The starting design is a 123-residue nanobody that sits against bacterial thioredoxin, using mainly its CDR3 and the neighbouring framework surface. All structures and binding effects described here are computed predictions, not laboratory measurements.

Target sequence: MSAEESAVKAVDGGSFAAAVIERSAQLPVLVDFWAEWCGPCKAVAPVLEELAARHAGKLEVVKLDVDASRDCAVEHAITGIPTVILFKDGQPVARETGALPLEQYAALVQPHLS

Starting nanobody: QVQLQESGGGLVQAGGSLRLSCTASGRDFIIPEMGWFRQAPGKDREFVAAIRWKGGKTDNAGSVKGRFTISRDNAKNTVYLQMNSLKPEDTAVYYCAALVKYPDDPFFVQEYWGQGTQVTVSS

Predicted complex (target, then binder):
Amino acid sequence: MSAEESAVKAVDGGSFAAAVIERSAQLPVLVDFWAEWCGPCKAVAPVLEELAARHAGKLEVVKLDVDASRDCAVEHAITGIPTVILFKDGQPVARETGALPLEQYAALVQPHLS
Amino acid sequence: QVQLQESGGGLVQAGGSLRLSCTASGRDFIIPEMGWFRQAPGKDREFVAAIRWKGGKTDNAGSVKGRFTISRDNAKNTVYLQMNSLKPEDTAVYYCAALVKYPDDPFFVQEYWGQGTQVTVSS
């Protein structure tokens, strides 16, 4: 899946407040905390693309490179990657660490969809 | 728990060379991959080079390819970054990093970071 056509858009520490916190007042935002040299992170990327595509209009999925945005990663207590955190109404409402099957990500977000 | 200590930074004129070292210490662990990142003022931290624990496979960022060489001494848990043909745009704080897998279960990794060492390349 090409980056130009990706359903999962990149955010960084500078855009986090607008793209995640403020945006999550409109619909839940799932943030994928990842790194380029992280094998499991790259293995789960297509799973999160599919999750985003299946929930278009109900969920937004974005990704944040923890090496490029170190302060943001520390602020959210990211100690292992990949980690996803679901934000709703400006608040973290769910999180999981590790590359999971699609259905586990779906189960994580389902209680928080409108 | 895992500590990384960099050394070898400093001031050098353009065209010169420096060698950075990074030694891992701490509790018993397997170090699957070690590498170097750098952060210039006002820029995001960026990947420079990495080396696999086994096999010695290396990966270098395009901007340093042919100029920087990463190598390792597994017995000492140490990696080296030989930086040749240095340019002013190589000026940055260089961070050593380790990517550690835990064997028991989860498909995840942890990153450990050093405190950084300053490299300044004058024109």

Numbering is sequential along each chain, not an antibody scheme. The binder's E33, F37, A50, A97, L99 and E111 gather around the target's loop residue W37. In CDR3, F107 and V109 make backbone hydrogen bonds with target A99 and I81, and E111 forms a salt bridge with target R70. Each candidate is made from and compared with the template, the best design so far.

The first candidate carries V109N and Q110T in CDR3, and ranks far lower. In the template, V109 rests against target C38, P40 and I81, while Q110 only grazes T79 and G80. The candidate cannot be placed reliably. A polar asparagine probably suits that nonpolar patch poorly, but the two edits are not separated.

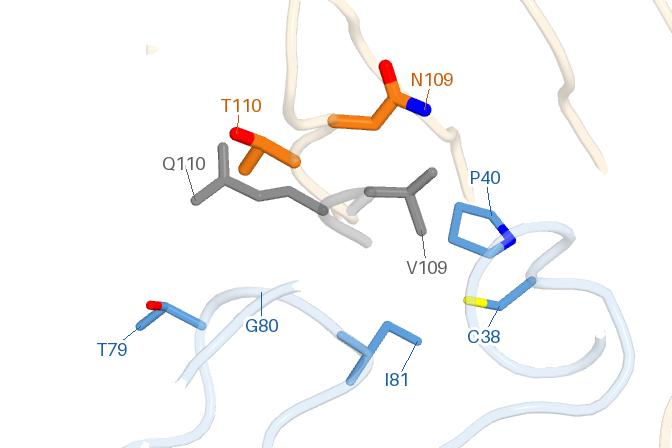
V109N and Q110T are laid onto the earlier pose near target C38, P40, T79, G80 and I81, with old side chains gray, new ones orange and target residues blue. Throughout, dashed lines are the polar contacts of just the one model drawn; only those that persist from model to model count as bonds in the text.

Pairing G35D in CDR1 with V109A gives a far poorer predicted binder, with no dependable pose. Aspartate adds bulk and charge where glycine just reaches target W37, and alanine shortens the side chain that covers target C38, P40 and I81. Either could be responsible.

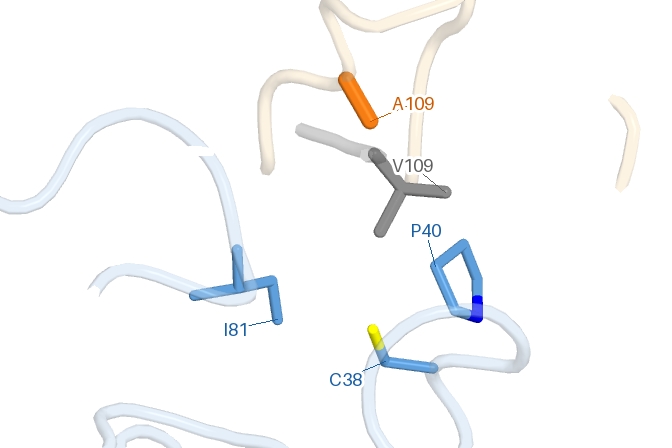
V109A is laid onto the earlier pose beside target C38, P40 and I81.

For L99W with F107D, both in CDR3, the predicted effect is strongly positive. Leucine meets only target W37, whereas tryptophan also reaches T79, G80 and I81. Position 107 keeps its backbone bond to target A99. The pose shifts: binder F37 leaves target W37 and D67, binder D44 leaves A68, and in CDR1, P32 meets W37 while E33 forms a salt bridge with R70, near the like-charged D67. The broad indole plausibly helps by spanning two target loops, although neither edit is tested alone. This candidate becomes the template.

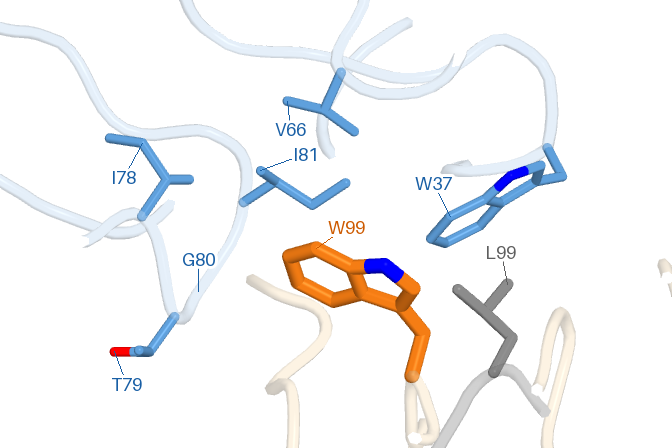
L99W is shown among target W37, V66 and I78 to I81.

E111F in CDR3 comes out ahead in the prediction. In the shifted pose, E111 lies against target T79 and bonds to its backbone, with no salt bridge to R70. Phenylalanine keeps both T79 contacts, so the gain may come from removing an unpaired charge. Binder W99 also trades target T79 for V66, and binder V109 loses P40. E111F is carried forward.

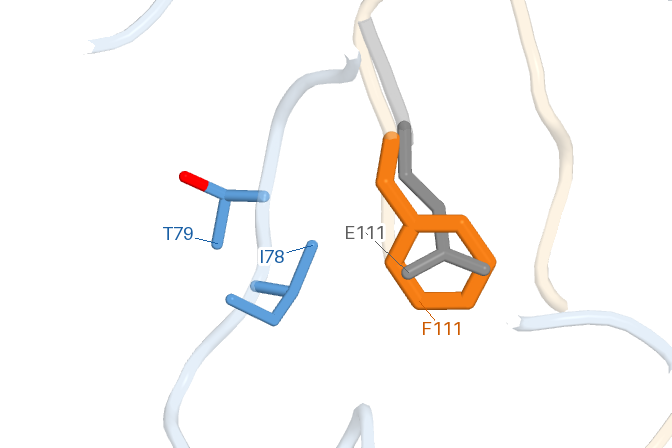
E111F is shown beside target I78 and T79.

Together, P32I and E33Y in CDR1 are predicted to impair binding greatly. Isoleucine touches target W37 as proline does. Tyrosine lies against target W37 and D67 and hydrogen-bonds to D67, but gives up the salt bridge to R70. The new contacts seem a poor exchange for that charge pair, though losing proline's rigidity may also matter.

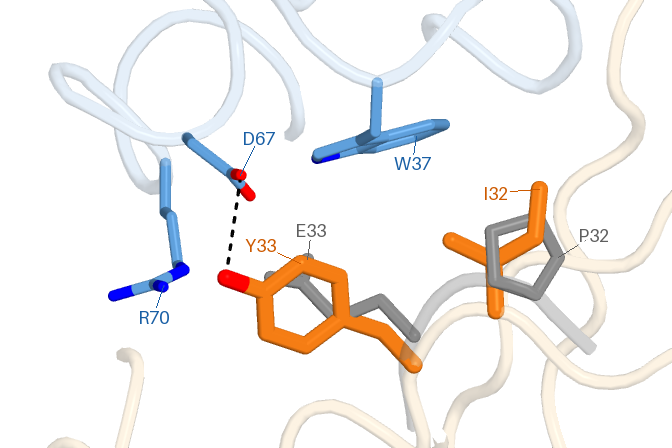
P32I and E33Y are shown with target W37, D67 and R70.

K101Q in CDR3 leaves predicted binding about the same. Lysine has no consistent target contact and glutamine only brushes target P40, so there appears to be little to gain or lose. The template keeps K101.

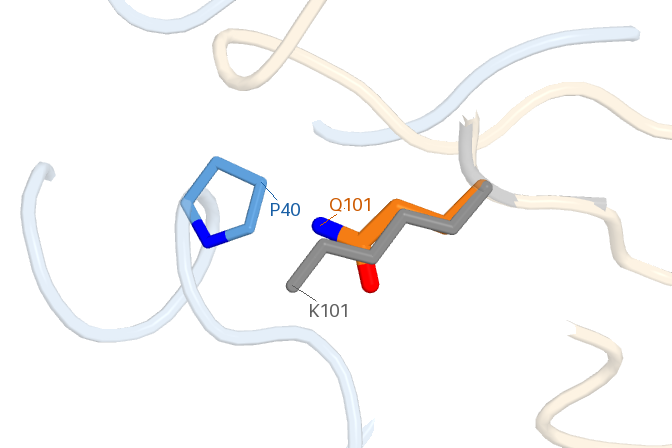
K101Q is shown near target P40.

The D107W candidate ranks level with the template and is not adopted. Both residues bond to target A99 through the backbone, which probably explains why such different side chains are tolerated.

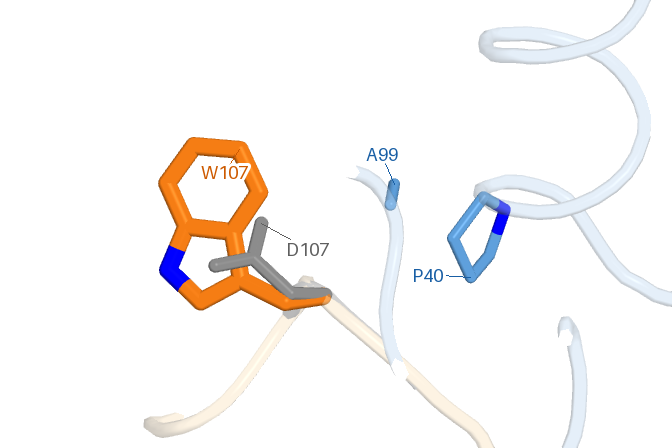
D107W is shown with target P40 and A99.

E33F has a strongly negative predicted effect. Phenylalanine cannot replace glutamate's salt bridge with target R70, and no reliable pose emerges. As a single edit, it suggests that the acid is valuable despite the nearby negative charge of target D67.

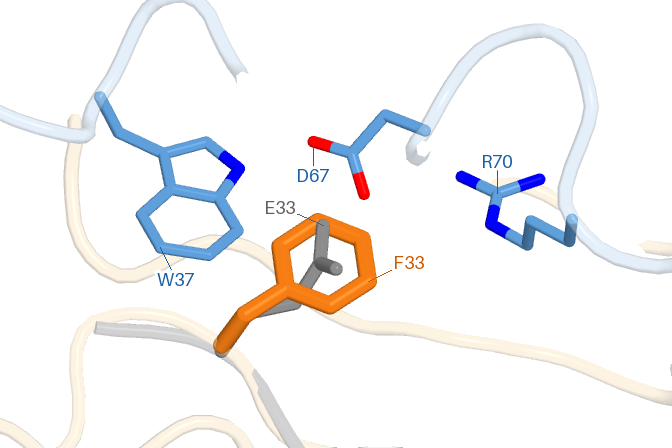
E33F is shown with target W37, D67 and R70.

With R52V in CDR2, the prediction is essentially unchanged. Valine contacts target W37 just as arginine does, so this template does not seem to need a positive charge here. R52 stays.

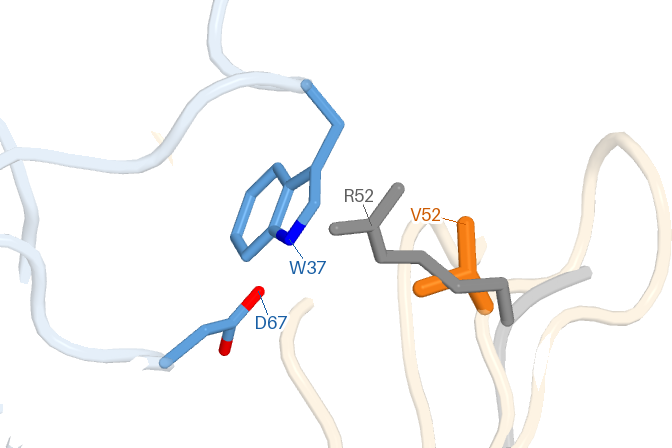
R52V is shown beside target W37 and D67.

The CDR2 pair R52K and D59N comes out far behind in the prediction. Lysine keeps the contact with target W37 and forms a salt bridge with D67, but sits close to the positive R70. Asparagine loses aspartate's salt bridge to R70 and hardly reaches it. Both edits make the surroundings of that arginine less negative, a likely reason for the drop.

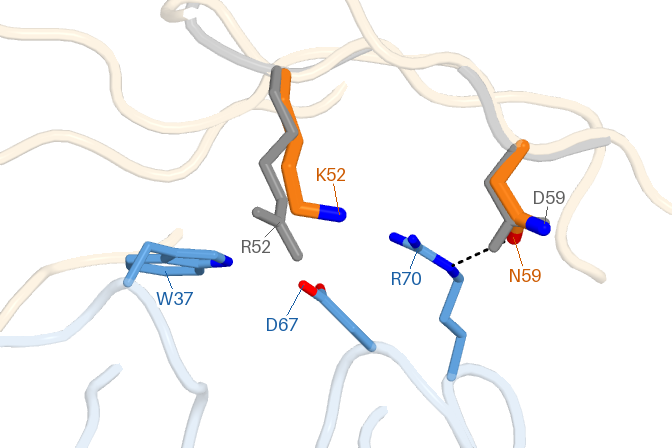
R52K and D59N are shown with target W37, D67 and R70.

A candidate with A50W in CDR2 and F108W in CDR3 ranks far lower. W50 presses on target R70, which alanine only skims, and position 108 stays on target T97. Binder E33 exchanges its R70 salt bridge for a hydrogen bond to target W37, and binder R52 loses W37. Added bulk may disturb the charge pairing, but neither edit is isolated.

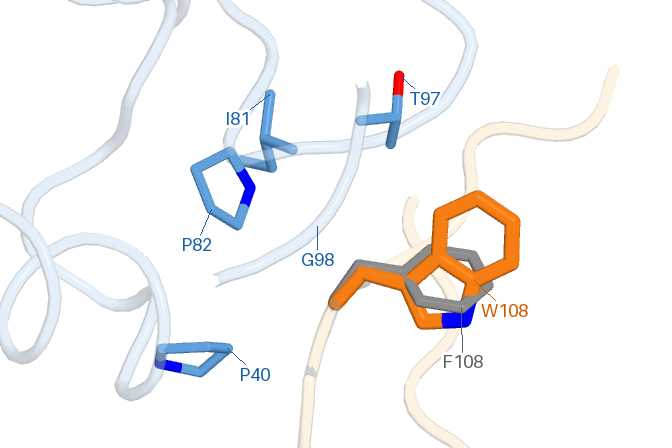
F108W is shown among target P40, I81, P82, T97 and G98.

W99Y makes no clear difference to predicted binding. Tyrosine retains target W37, V66 and I81 and loses G80, suggesting that either large aromatic ring can fill this site. The template keeps tryptophan.

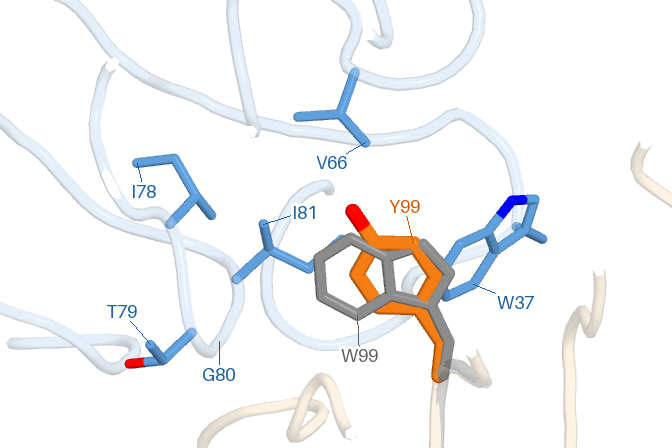
W99Y is shown among target W37, V66 and I78 to I81.

Combining R52N with F108W yields a much poorer predicted binder. Asparagine loses arginine's contact with target W37, and the tryptophan lies on target C38, P40 and P82 instead of T97. Since valine at 52 keeps W37 and is tolerated, that lost contact may matter, as may the larger ring at 108.

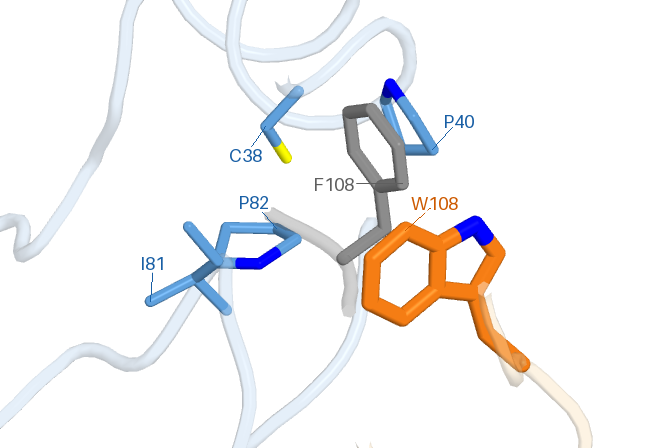
F108W is shown near target C38, P40, I81 and P82, with the old binder laid onto the new pose.

F111L ranks about the same, and F111 stays. Leucine preserves both the packing and the backbone bond with target T79, so an aromatic ring seems unnecessary here.

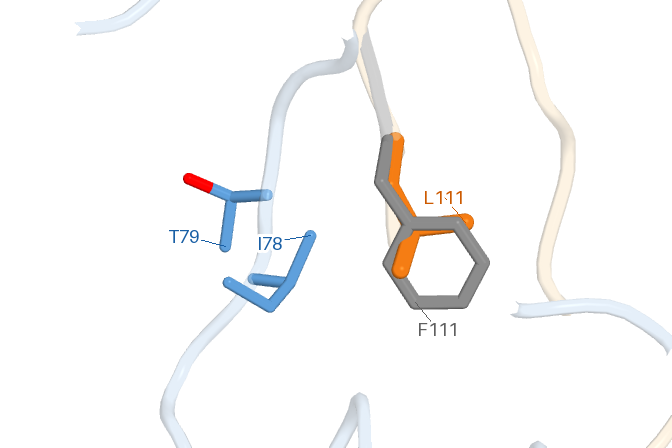
F111L is shown beside target I78 and T79.

For D59H with V109L, the predicted effect is large and negative. Histidine gives up the salt bridge to target R70. Leucine keeps valine's contact with target W37 and its backbone bond to I81, and adds P40. The lost charge pair is the more evident explanation, although a cost from the larger leucine cannot be excluded.

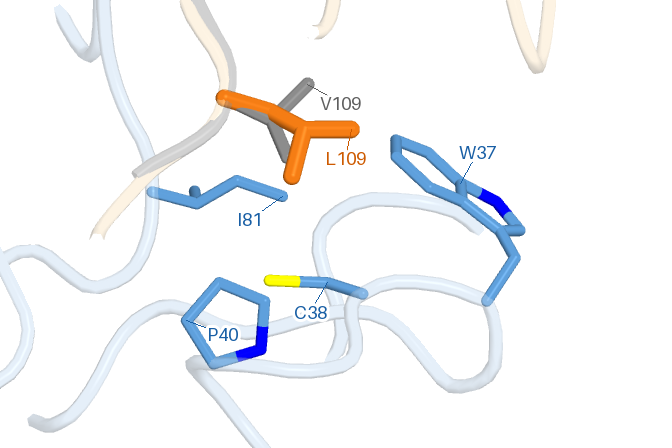
V109L is shown with target W37, C38, P40 and I81.

D107T is neutral in the prediction and is not kept. The backbone bond to target A99 persists, again suggesting that the main chain does the work at this position.

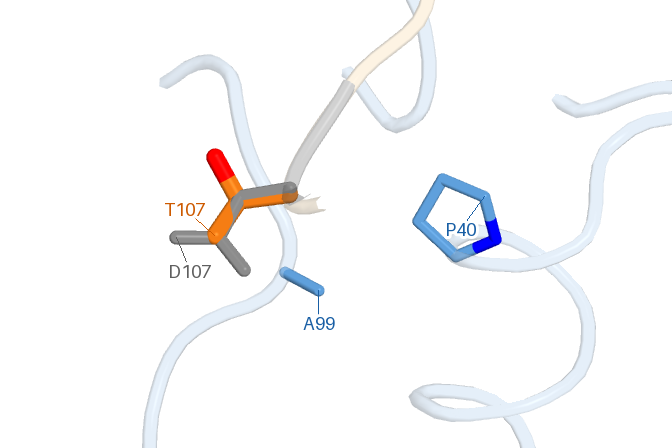
D107T is shown with target P40 and A99.

F108V is predicted to improve binding. Phenylalanine leans on target T97, whereas valine sits against G80. Its neighbours gain packing too, D107 on target A99 and V109 on P40. The smaller, beta-branched side chain may let this stretch of CDR3 settle closer to the target. The edit joins the template.

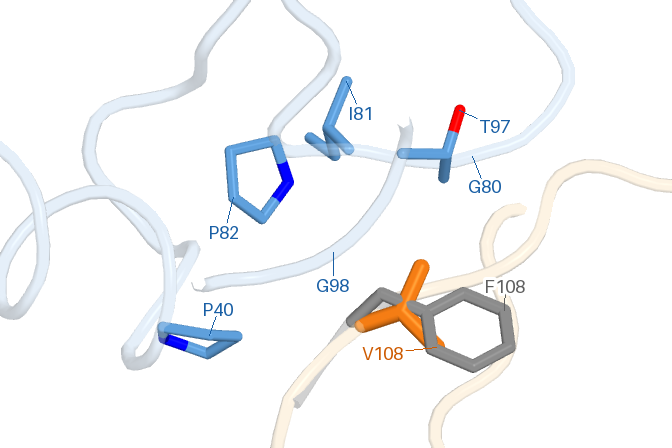
F108V is shown among target P40, G80, I81, P82, T97 and G98.

On this template, E33F comes out far behind in the prediction. The ring reaches target W37, but the salt bridge to R70 disappears. Binder F37 also loses target R70, and binder R52 loses its salt bridge to D67, so the glutamate may support a wider network.

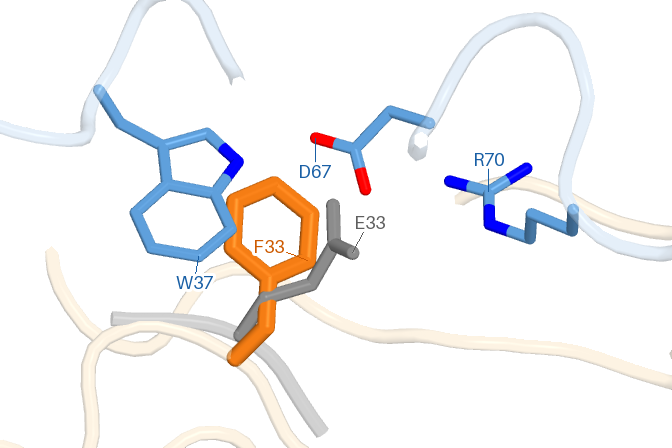
E33F is shown beside target W37, D67 and R70.

The E33K candidate ranks lower. Lysine lies against target W37 and D67 and pairs with the charge of D67, but now places a like charge next to R70. Of these two target charges, R70 appears to be the more useful partner for position 33.

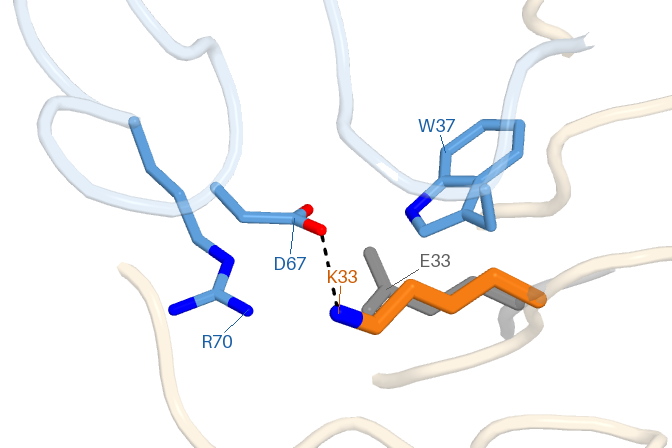
E33K is shown with target W37, D67 and R70.

The best design overall carries L99W, F107D, F108V and E111F. It is a far better predicted binder than the start, and its interface is modelled with confidence.

Final nanobody: QVQLQESGGGLVQAGGSLRLSCTASGRDFIIPEMGWFRQAPGKDREFVAAIRWKGGKTDNAGSVKGRFTISRDNAKNTVYLQMNSLKPEDTAVYYCAAWVKYPDDPDVVQFYWGQGTQVTVSS

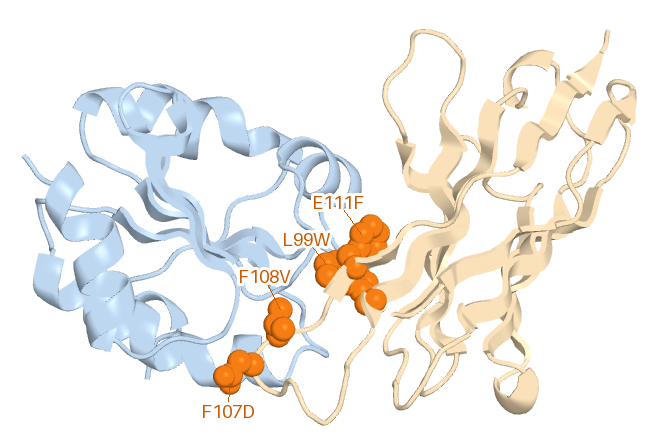
The final complex is shown with the target pale blue, the binder pale orange and the side chains that differ from the start as orange spheres.

Against this thioredoxin, the predictions favor a CDR3 that lies along the target's loops, with backbone bonds from binder positions 107, 109 and 111 to target A99, I81 and T79. They favor tryptophan or tyrosine at 99 to span target W37, V66 and I81, a compact valine at 108, and phenylalanine or leucine over glutamate at 111. Position 107 accepts varied side chains. Valine is the safest choice at 109 and tryptophan is best avoided at 108, although both conclusions rest on paired edits.

Outside CDR3, the predictions favor acids at binder positions 33 and 59 to pair with target R70, with the firmer evidence at 33, and a side chain at 52 that keeps touching target W37. The main thing to avoid is weakening the salt bridges to R70: every candidate that loses one from position 33 or 59 ranks lower, even when it gains other contacts.